# Substitutions in a minibinder against human Mucin-6

A methionine, set among valine and leucine side chains on a group of strands, marked this site on human Mucin-6 (MUC6). The binder was a helical protein of 91 residues. All structures and outcomes below were computed predictions, and none was measured in an experiment.

Target sequence: GHCSLEGGSFVTTFDARPYRFHGTCTYILLQSPQLPEDGALMAVYDKSGVSHSETSLVAVVYLSRQDKIVISQDEVVTNNGEAKWLPYKTRNITVFRQTSTHLQMATSFGLELVVQLRPIFQAYVTVGPQFRGQTRGLCGNFNGDTTDDFTTSMGIAEGTASLFVDSWRAGNCPAALERETDPCS

Starting binder sequence: GSEELFERAKELIDRAIEAARRGDFEEAKRLLDEAFKLIEEAARRGLDEELIEALRYAAKLVREGIEAGNPKLIRLAKYILMIVYWEVERR

The predicted pose of the binder on its target:
Amino acid sequence: GHCSLEGGSFVTTFDARPYRFHGTCTYILLQSPQLPEDGALMAVYDKSGVSHSETSLVAVVYLSRQDKIVISQDEVVTNNGEAKWLPYKTRNITVFRQTSTHLQMATSFGLELVVQLRPIFQAYVTVGPQFRGQTRGLCGNFNGDTTDDFTTSMGIAEGTASLFVDSWRAGNCPAALERETDPCS
Amino acid sequence: GSEELFERAKELIDRAIEAARRGDFEEAKRLLDEAFKLIEEAARRGLDEELIEALRYAAKLVREGIEAGNPKLIRLAKYILMIVYWEVERR
């Protein structure tokens, strides 16, 4: 399964459903029982220009009970608040520089993250087949059916990306509908 | 209670980050001093050690960023604080 976070807040789910949103919050990309130690993958978006409607990815975060790995657009990698030199390895996770412009987080539990640092900060999430039907968050539910990829944190399938994205916020952030000026959402 | 001290400390660090981003370092330092006091009081009251350490790291990074003139440290503190918000909410 492949999920991508590209450009000006474009997302393509594990079931290949594309959408765009505008937000300045931290969002849950992926939760699954397949991630050990209550693991979750999160994305941080911030304002990318003078317009409220211009937002972009600024960091990707992997969280578990043991690790809180942050990969930022400033090319800093931390775990539990401490900056790390690459390659960086834990029991189940290795973070390394794949190329001069890309970092990779490889895991023993079927999750892979590739982060493009330049020219634009982007992220590419790959999960193994064991995740099929067992994911939640902005990357969708990975069940082969795009009609319910916009399932909220309350389990409600929505028809619009805005309501779906707002339900996956982590923290006190304004609702995307209050900021939305794009008539296509 | 200790949870109120924790929430206030998070708010103070978030405000300090925003003040530092605006260049108001005097205000950022005042907010950080208050945040450190609340963090240590919350720690004495037995609040979750992992959350306390995360707040300490965030506050320290903002202080170091101000002192060194290094905006990367201030932005990093923002990301750490966002993790702390999520950790509290998922508990």

Each mutant was made from the working design, meaning the best one so far, and compared with it. All substitutions were in the binder. The starting design could not be placed on the target with confidence.

Mutant 1. E50D and Y57W in helix 3, with L76I in helix 4, ranked just as poorly as the start. They shortened an acid, enlarged an aromatic ring and moved a hydrophobic branch point. No reliable binding mode emerged, so there were no contacts to interpret.

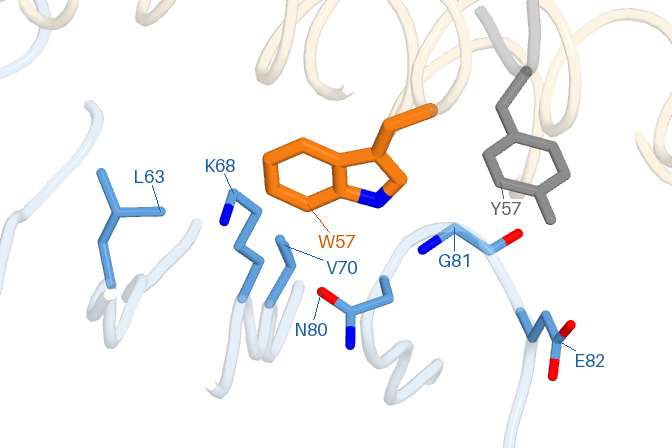
Y57W is shown with target K68, V70, N80 and E82, with the old side chain in gray, the new one in orange and target residues in blue. Here and below, any dashes link polar atoms that lie close in one sampled model; the discussion ignores those that don't recur across predictions.

Mutant 2. With D14R in helix 1 and K72R and K78E in helix 4, predicted affinity was unchanged. Reversing two charges and exchanging one basic side chain for another left the binder's placement uncertain.

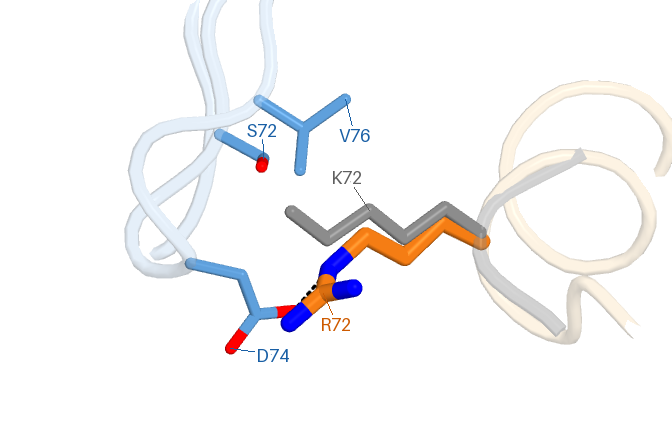
K72R is shown with target S72, D74 and V76, with the old binder laid onto the new pose.

Mutant 3. The predicted effect of I80L, Y85W and E89D, all in helix 4, was neutral. Each side chain kept its chemical class, whether aliphatic, aromatic or acidic, and the complex remained poorly defined.

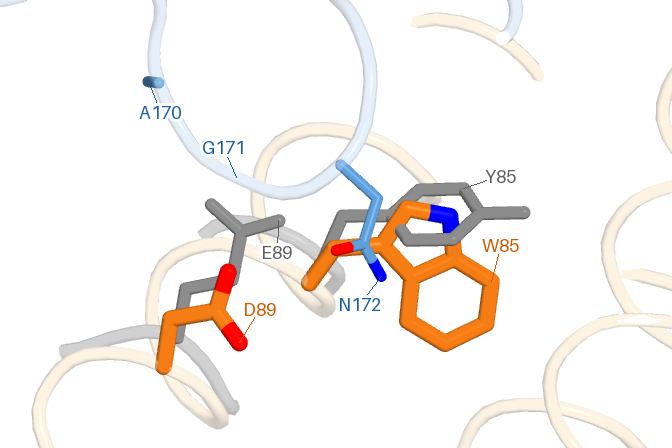
Y85W and E89D are shown with target A170, G171 and N172.

Mutant 4. Y57H in helix 3 and L76N in helix 4 left the ranking where it was. Both positions became more polar, but the binder still found no convincing position on the target.

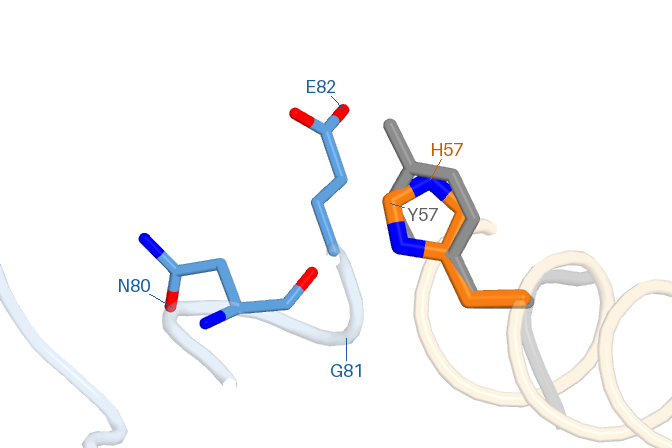
Y57H is shown with target N80, G81 and E82.

Mutant 5. R75T, Y79F and E89H in helix 4 made no difference to predicted affinity. Removing two charged side chains and a ring hydroxyl gave no dependable interface, and the start remained the working design.

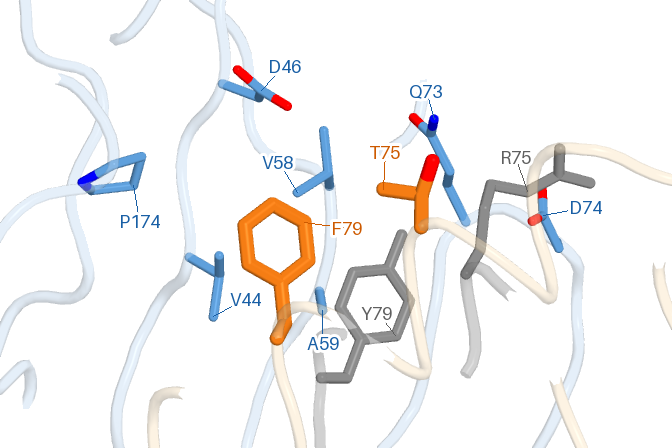
Y79F and R75T are shown with target V44, D46, V58, A59 and D74.

Mutant 6. E18Y in helix 1, with K78L and M82L in helix 4, ranked better. The binder now took up a defined position. Its Y18 lay against target P174, a common pairing of aromatic and proline rings, and L82 sat on the largely nonpolar strand surface of target T26, M42 and V61. Binder L78 made no consistent contact. Trading charges for nonpolar surface may have suited this face, though no single substitution could be credited. All three were carried forward.

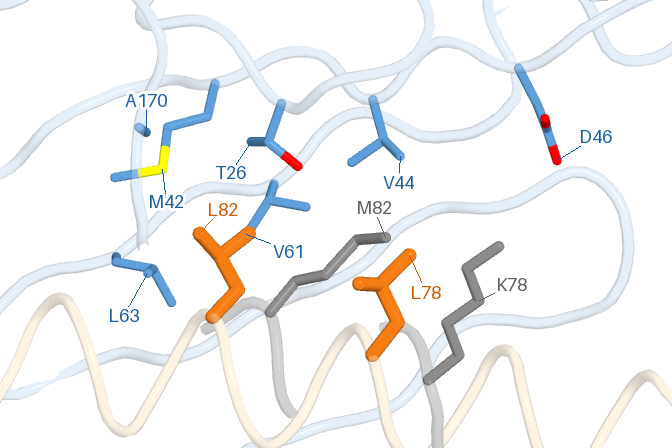
M82L and K78L are shown with target T26, M42, V44 and V61.

Mutant 7. Predicted affinity was far lower with A54E in helix 3 and I83V in helix 4. In the working design, I83 had rested on target L63, K68 and N79, while A54 had no regular partner on the target. The mutant lost its defined placement. Valine may have been too short to fill the space beside target L63, or glutamate may have fitted badly where a small alanine had been.

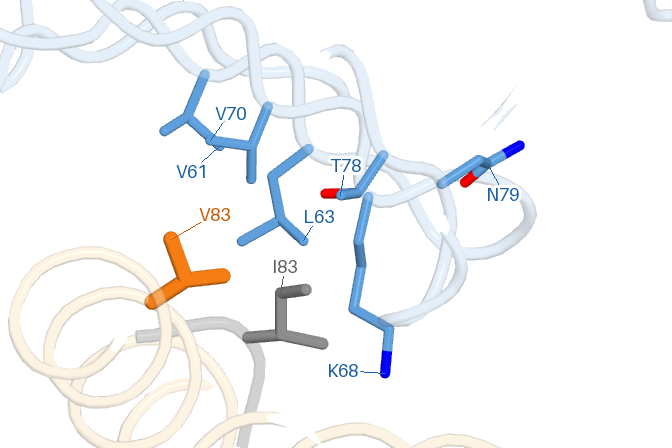
I83V is shown with target V61, L63, K68 and N79.

Mutant 8. L76V, I80L and I83V in helix 4 had a negative predicted effect. Binder L76 had touched target G81, I80 had made no lasting contact, and I83 had met target L63, K68 and N79. Afterwards the binder could not be placed reliably. The shorter side chain at 83 was again a suspect, but it had not been changed alone.

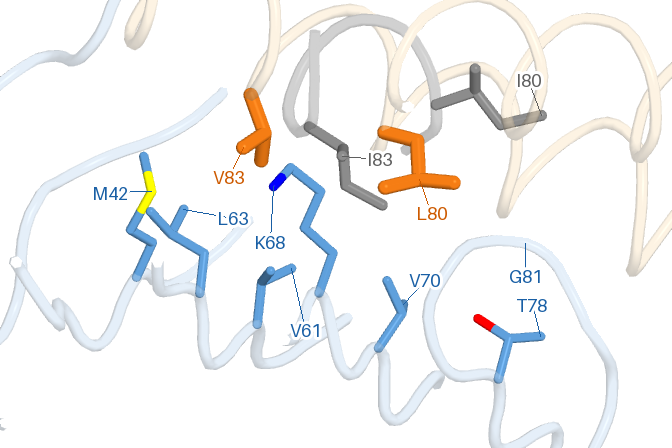
I83V and I80L are shown with target V61, L63, K68 and V70.

Mutant 9. Y18E in helix 1, A54E in helix 3 and I80L in helix 4 ranked far worse. The reversion at 18 removed the ring that had covered target P174, and no clear binding mode survived. Neither binder A54 nor I80 had steadily touched the target, so direct contacts could not explain any part they played.

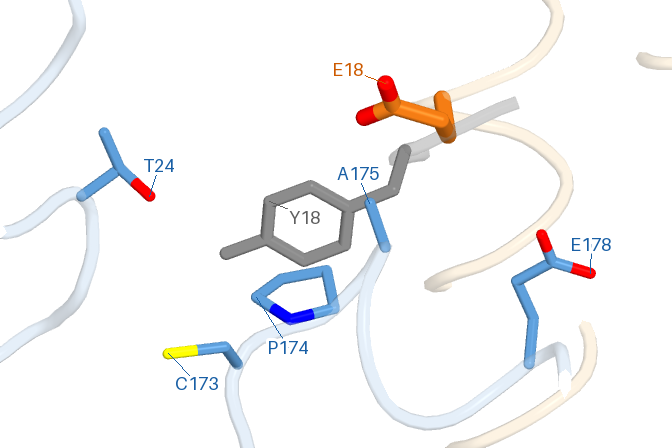
Y18E is shown with target T24, P174 and E178.

Mutant 10. With L76V, I80L, L82M and I83V in helix 4, predicted affinity was probably lower. This sequence differed from mutant 8 only by methionine at 82, yet it held a defined, shifted position. Binder V76 met target V70, V76 and T78, and L80 reached target K68. Binder M82 kept the contact with target T26 but left M42 and V61 for C25, V44, P174 and L177, while binder V83 lay on target V61 and L63. Binder Y57, L61 and K72 gained contacts, but R21 lost its salt bridge to target D46 and E87 left target K68. These losses may have outweighed the gains, and mutant 6 remained the working design.

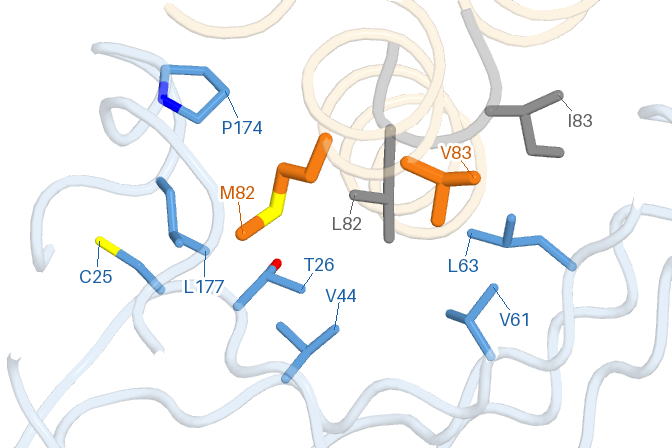
L82M and I83V are shown with target T26, V44, V61, L63, P174 and L177.

Mutant 11. The predicted effect of I80L, Y85W and W86F in helix 4 was strongly positive. Binder L80 only grazed the target loop from N79 to G81. The larger ring at 85 extended its contact from target G171 to include A170. Binder F86 stayed on target M42 and L63, giving up I28 and A40 and gaining S64. In helix 1, R15 reached target P174 and Y18 hydrogen-bonded to the backbone of target T24, while in helix 4 Y79 lost target S72. A better seating of both helices may explain the gain. I80L and Y85W had brought no benefit in mutant 3, so any contribution from them seemed to depend on the surrounding sequence. This became the working design.

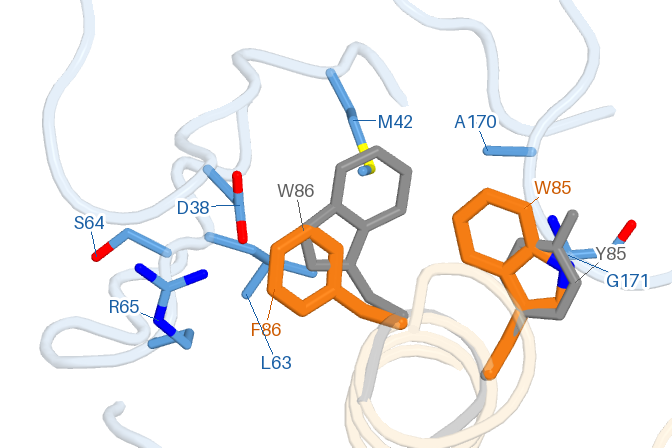
W86F and Y85W are shown with target M42, L63, S64, A170 and G171.

Mutant 12. A54E in helix 3, with Y79W, L82T and F86W in helix 4, gave much lower predicted affinity. Binder Y79 had covered target A59 and V70, while L82 and F86 had both leaned on target M42 and its neighbours. The mutant had no trustworthy placement, which left the cause open. Small, polar threonine may have covered that patch poorly, but this was also the third steep fall involving A54E.

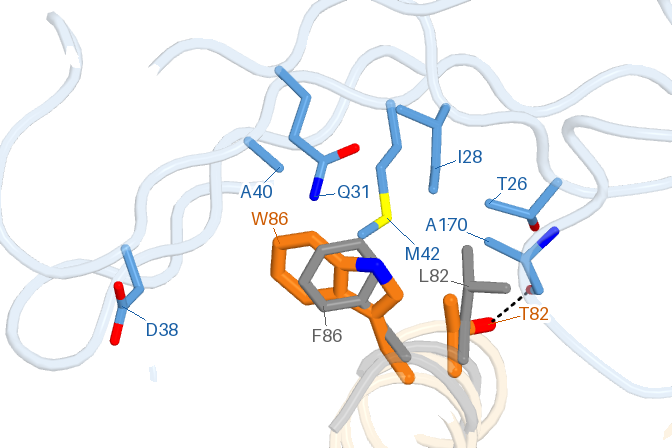
F86W and L82T are shown with target T26, I28, M42 and A170, with the old binder laid onto the new pose.

Mutant 13. Y79W alone, in helix 4, ranked far worse. Tryptophan kept the tyrosine's contacts with target A59 and V70 and added V44, and binder L80 settled against target N80. However, binder Y18 and R21 lost their hydrogen bonds to the backbone of target T24 and Y45, respectively. Binder K72 left target D74, and R90 came up against the similarly charged target R65. In this arrangement, the larger ring apparently fitted only at the expense of interactions elsewhere. Mutant 11 remained the working design.

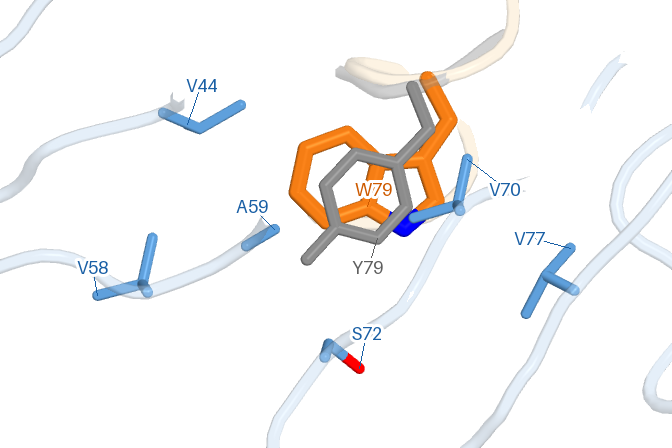
Y79W is shown with target V44, V58, A59, V70 and S72.

Mutant 14. Predicted affinity was far higher with L76V, Y79W, L82Q and F86W in helix 4. The binder adopted a different pose. Where L76 had only brushed target V77 and G81, binder V76 rested on target V70 and T78. Binder W79 spread across target V44, V58, A59, V70 and S72. The polar Q82 left the patch around target M42 and lightly touched target G171, N172, P174 and L177, while binder W86 covered target I28, M42, A170 and G171. Since Y79W alone had been harmful, its companions probably allowed a seating that had room for the larger ring. Their separate contributions were not resolved, and all four substitutions were kept.

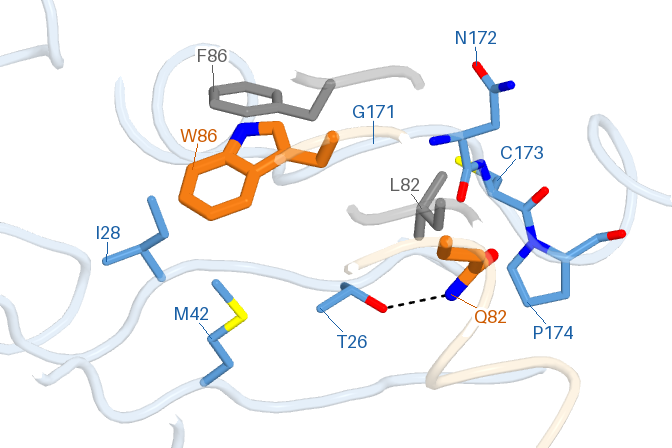
F86W and L82Q are shown with target I28, M42, G171, N172 and P174, with the old binder laid onto the new pose.

Mutant 14 was the best design overall. It ranked far better than the start, and its interface was predicted with confidence. Its net substitutions were E18Y, L76V, K78L, Y79W, I80L, M82Q and Y85W.

Final binder sequence: GSEELFERAKELIDRAIYAARRGDFEEAKRLLDEAFKLIEEAARRGLDEELIEALRYAAKLVREGIEAGNPKLIRVALWLLQIVWWEVERR

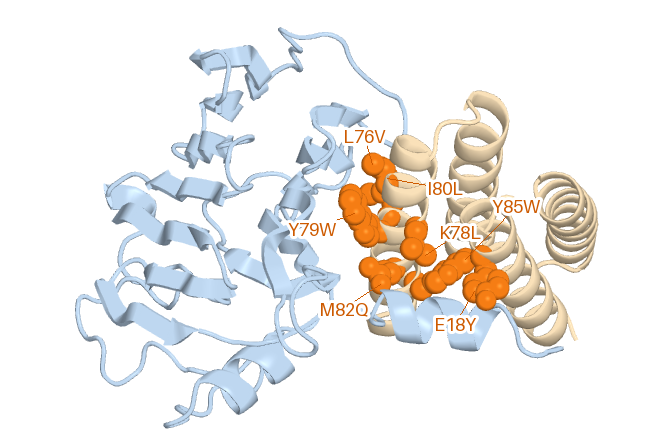
The whole final complex is shown with the target in pale blue, the binder in pale orange and the side chains that differ from the start as orange spheres.

Against this target, the predictions favored a hydrophobic face of helix 4 laid across the strands. Large aromatic side chains at binder 79 and 86 covered the patches around target A59 and M42. Between them, binder I83 lay on target T26, M42, V61 and L63. The aliphatic binder V76 and L80 shared target V70, and L78 met target P174. Tryptophan at 85 was present in both of the best designs, though its own effect was never isolated.

Around this core, the favored design had complementary charges, with salt bridges from binder R75 to target D46 and D74, from E87 to target K68, and from R21 to target E178. Tyrosines extended the interface, with binder Y18 on target E178 and T181, and Y57 against target K68 and hydrogen-bonded to N80.

The predictions argued against glutamate at binder 54 and valine at 83, although both appeared only in combinations. The best choices at 79, 82 and 86 depended on the pose: tyrosine, leucine and phenylalanine suited one, while tryptophan, glutamine and tryptophan, together with valine at 76, suited the better-ranked one. Enlarging the ring at 79 was favored only when its neighbours changed with it.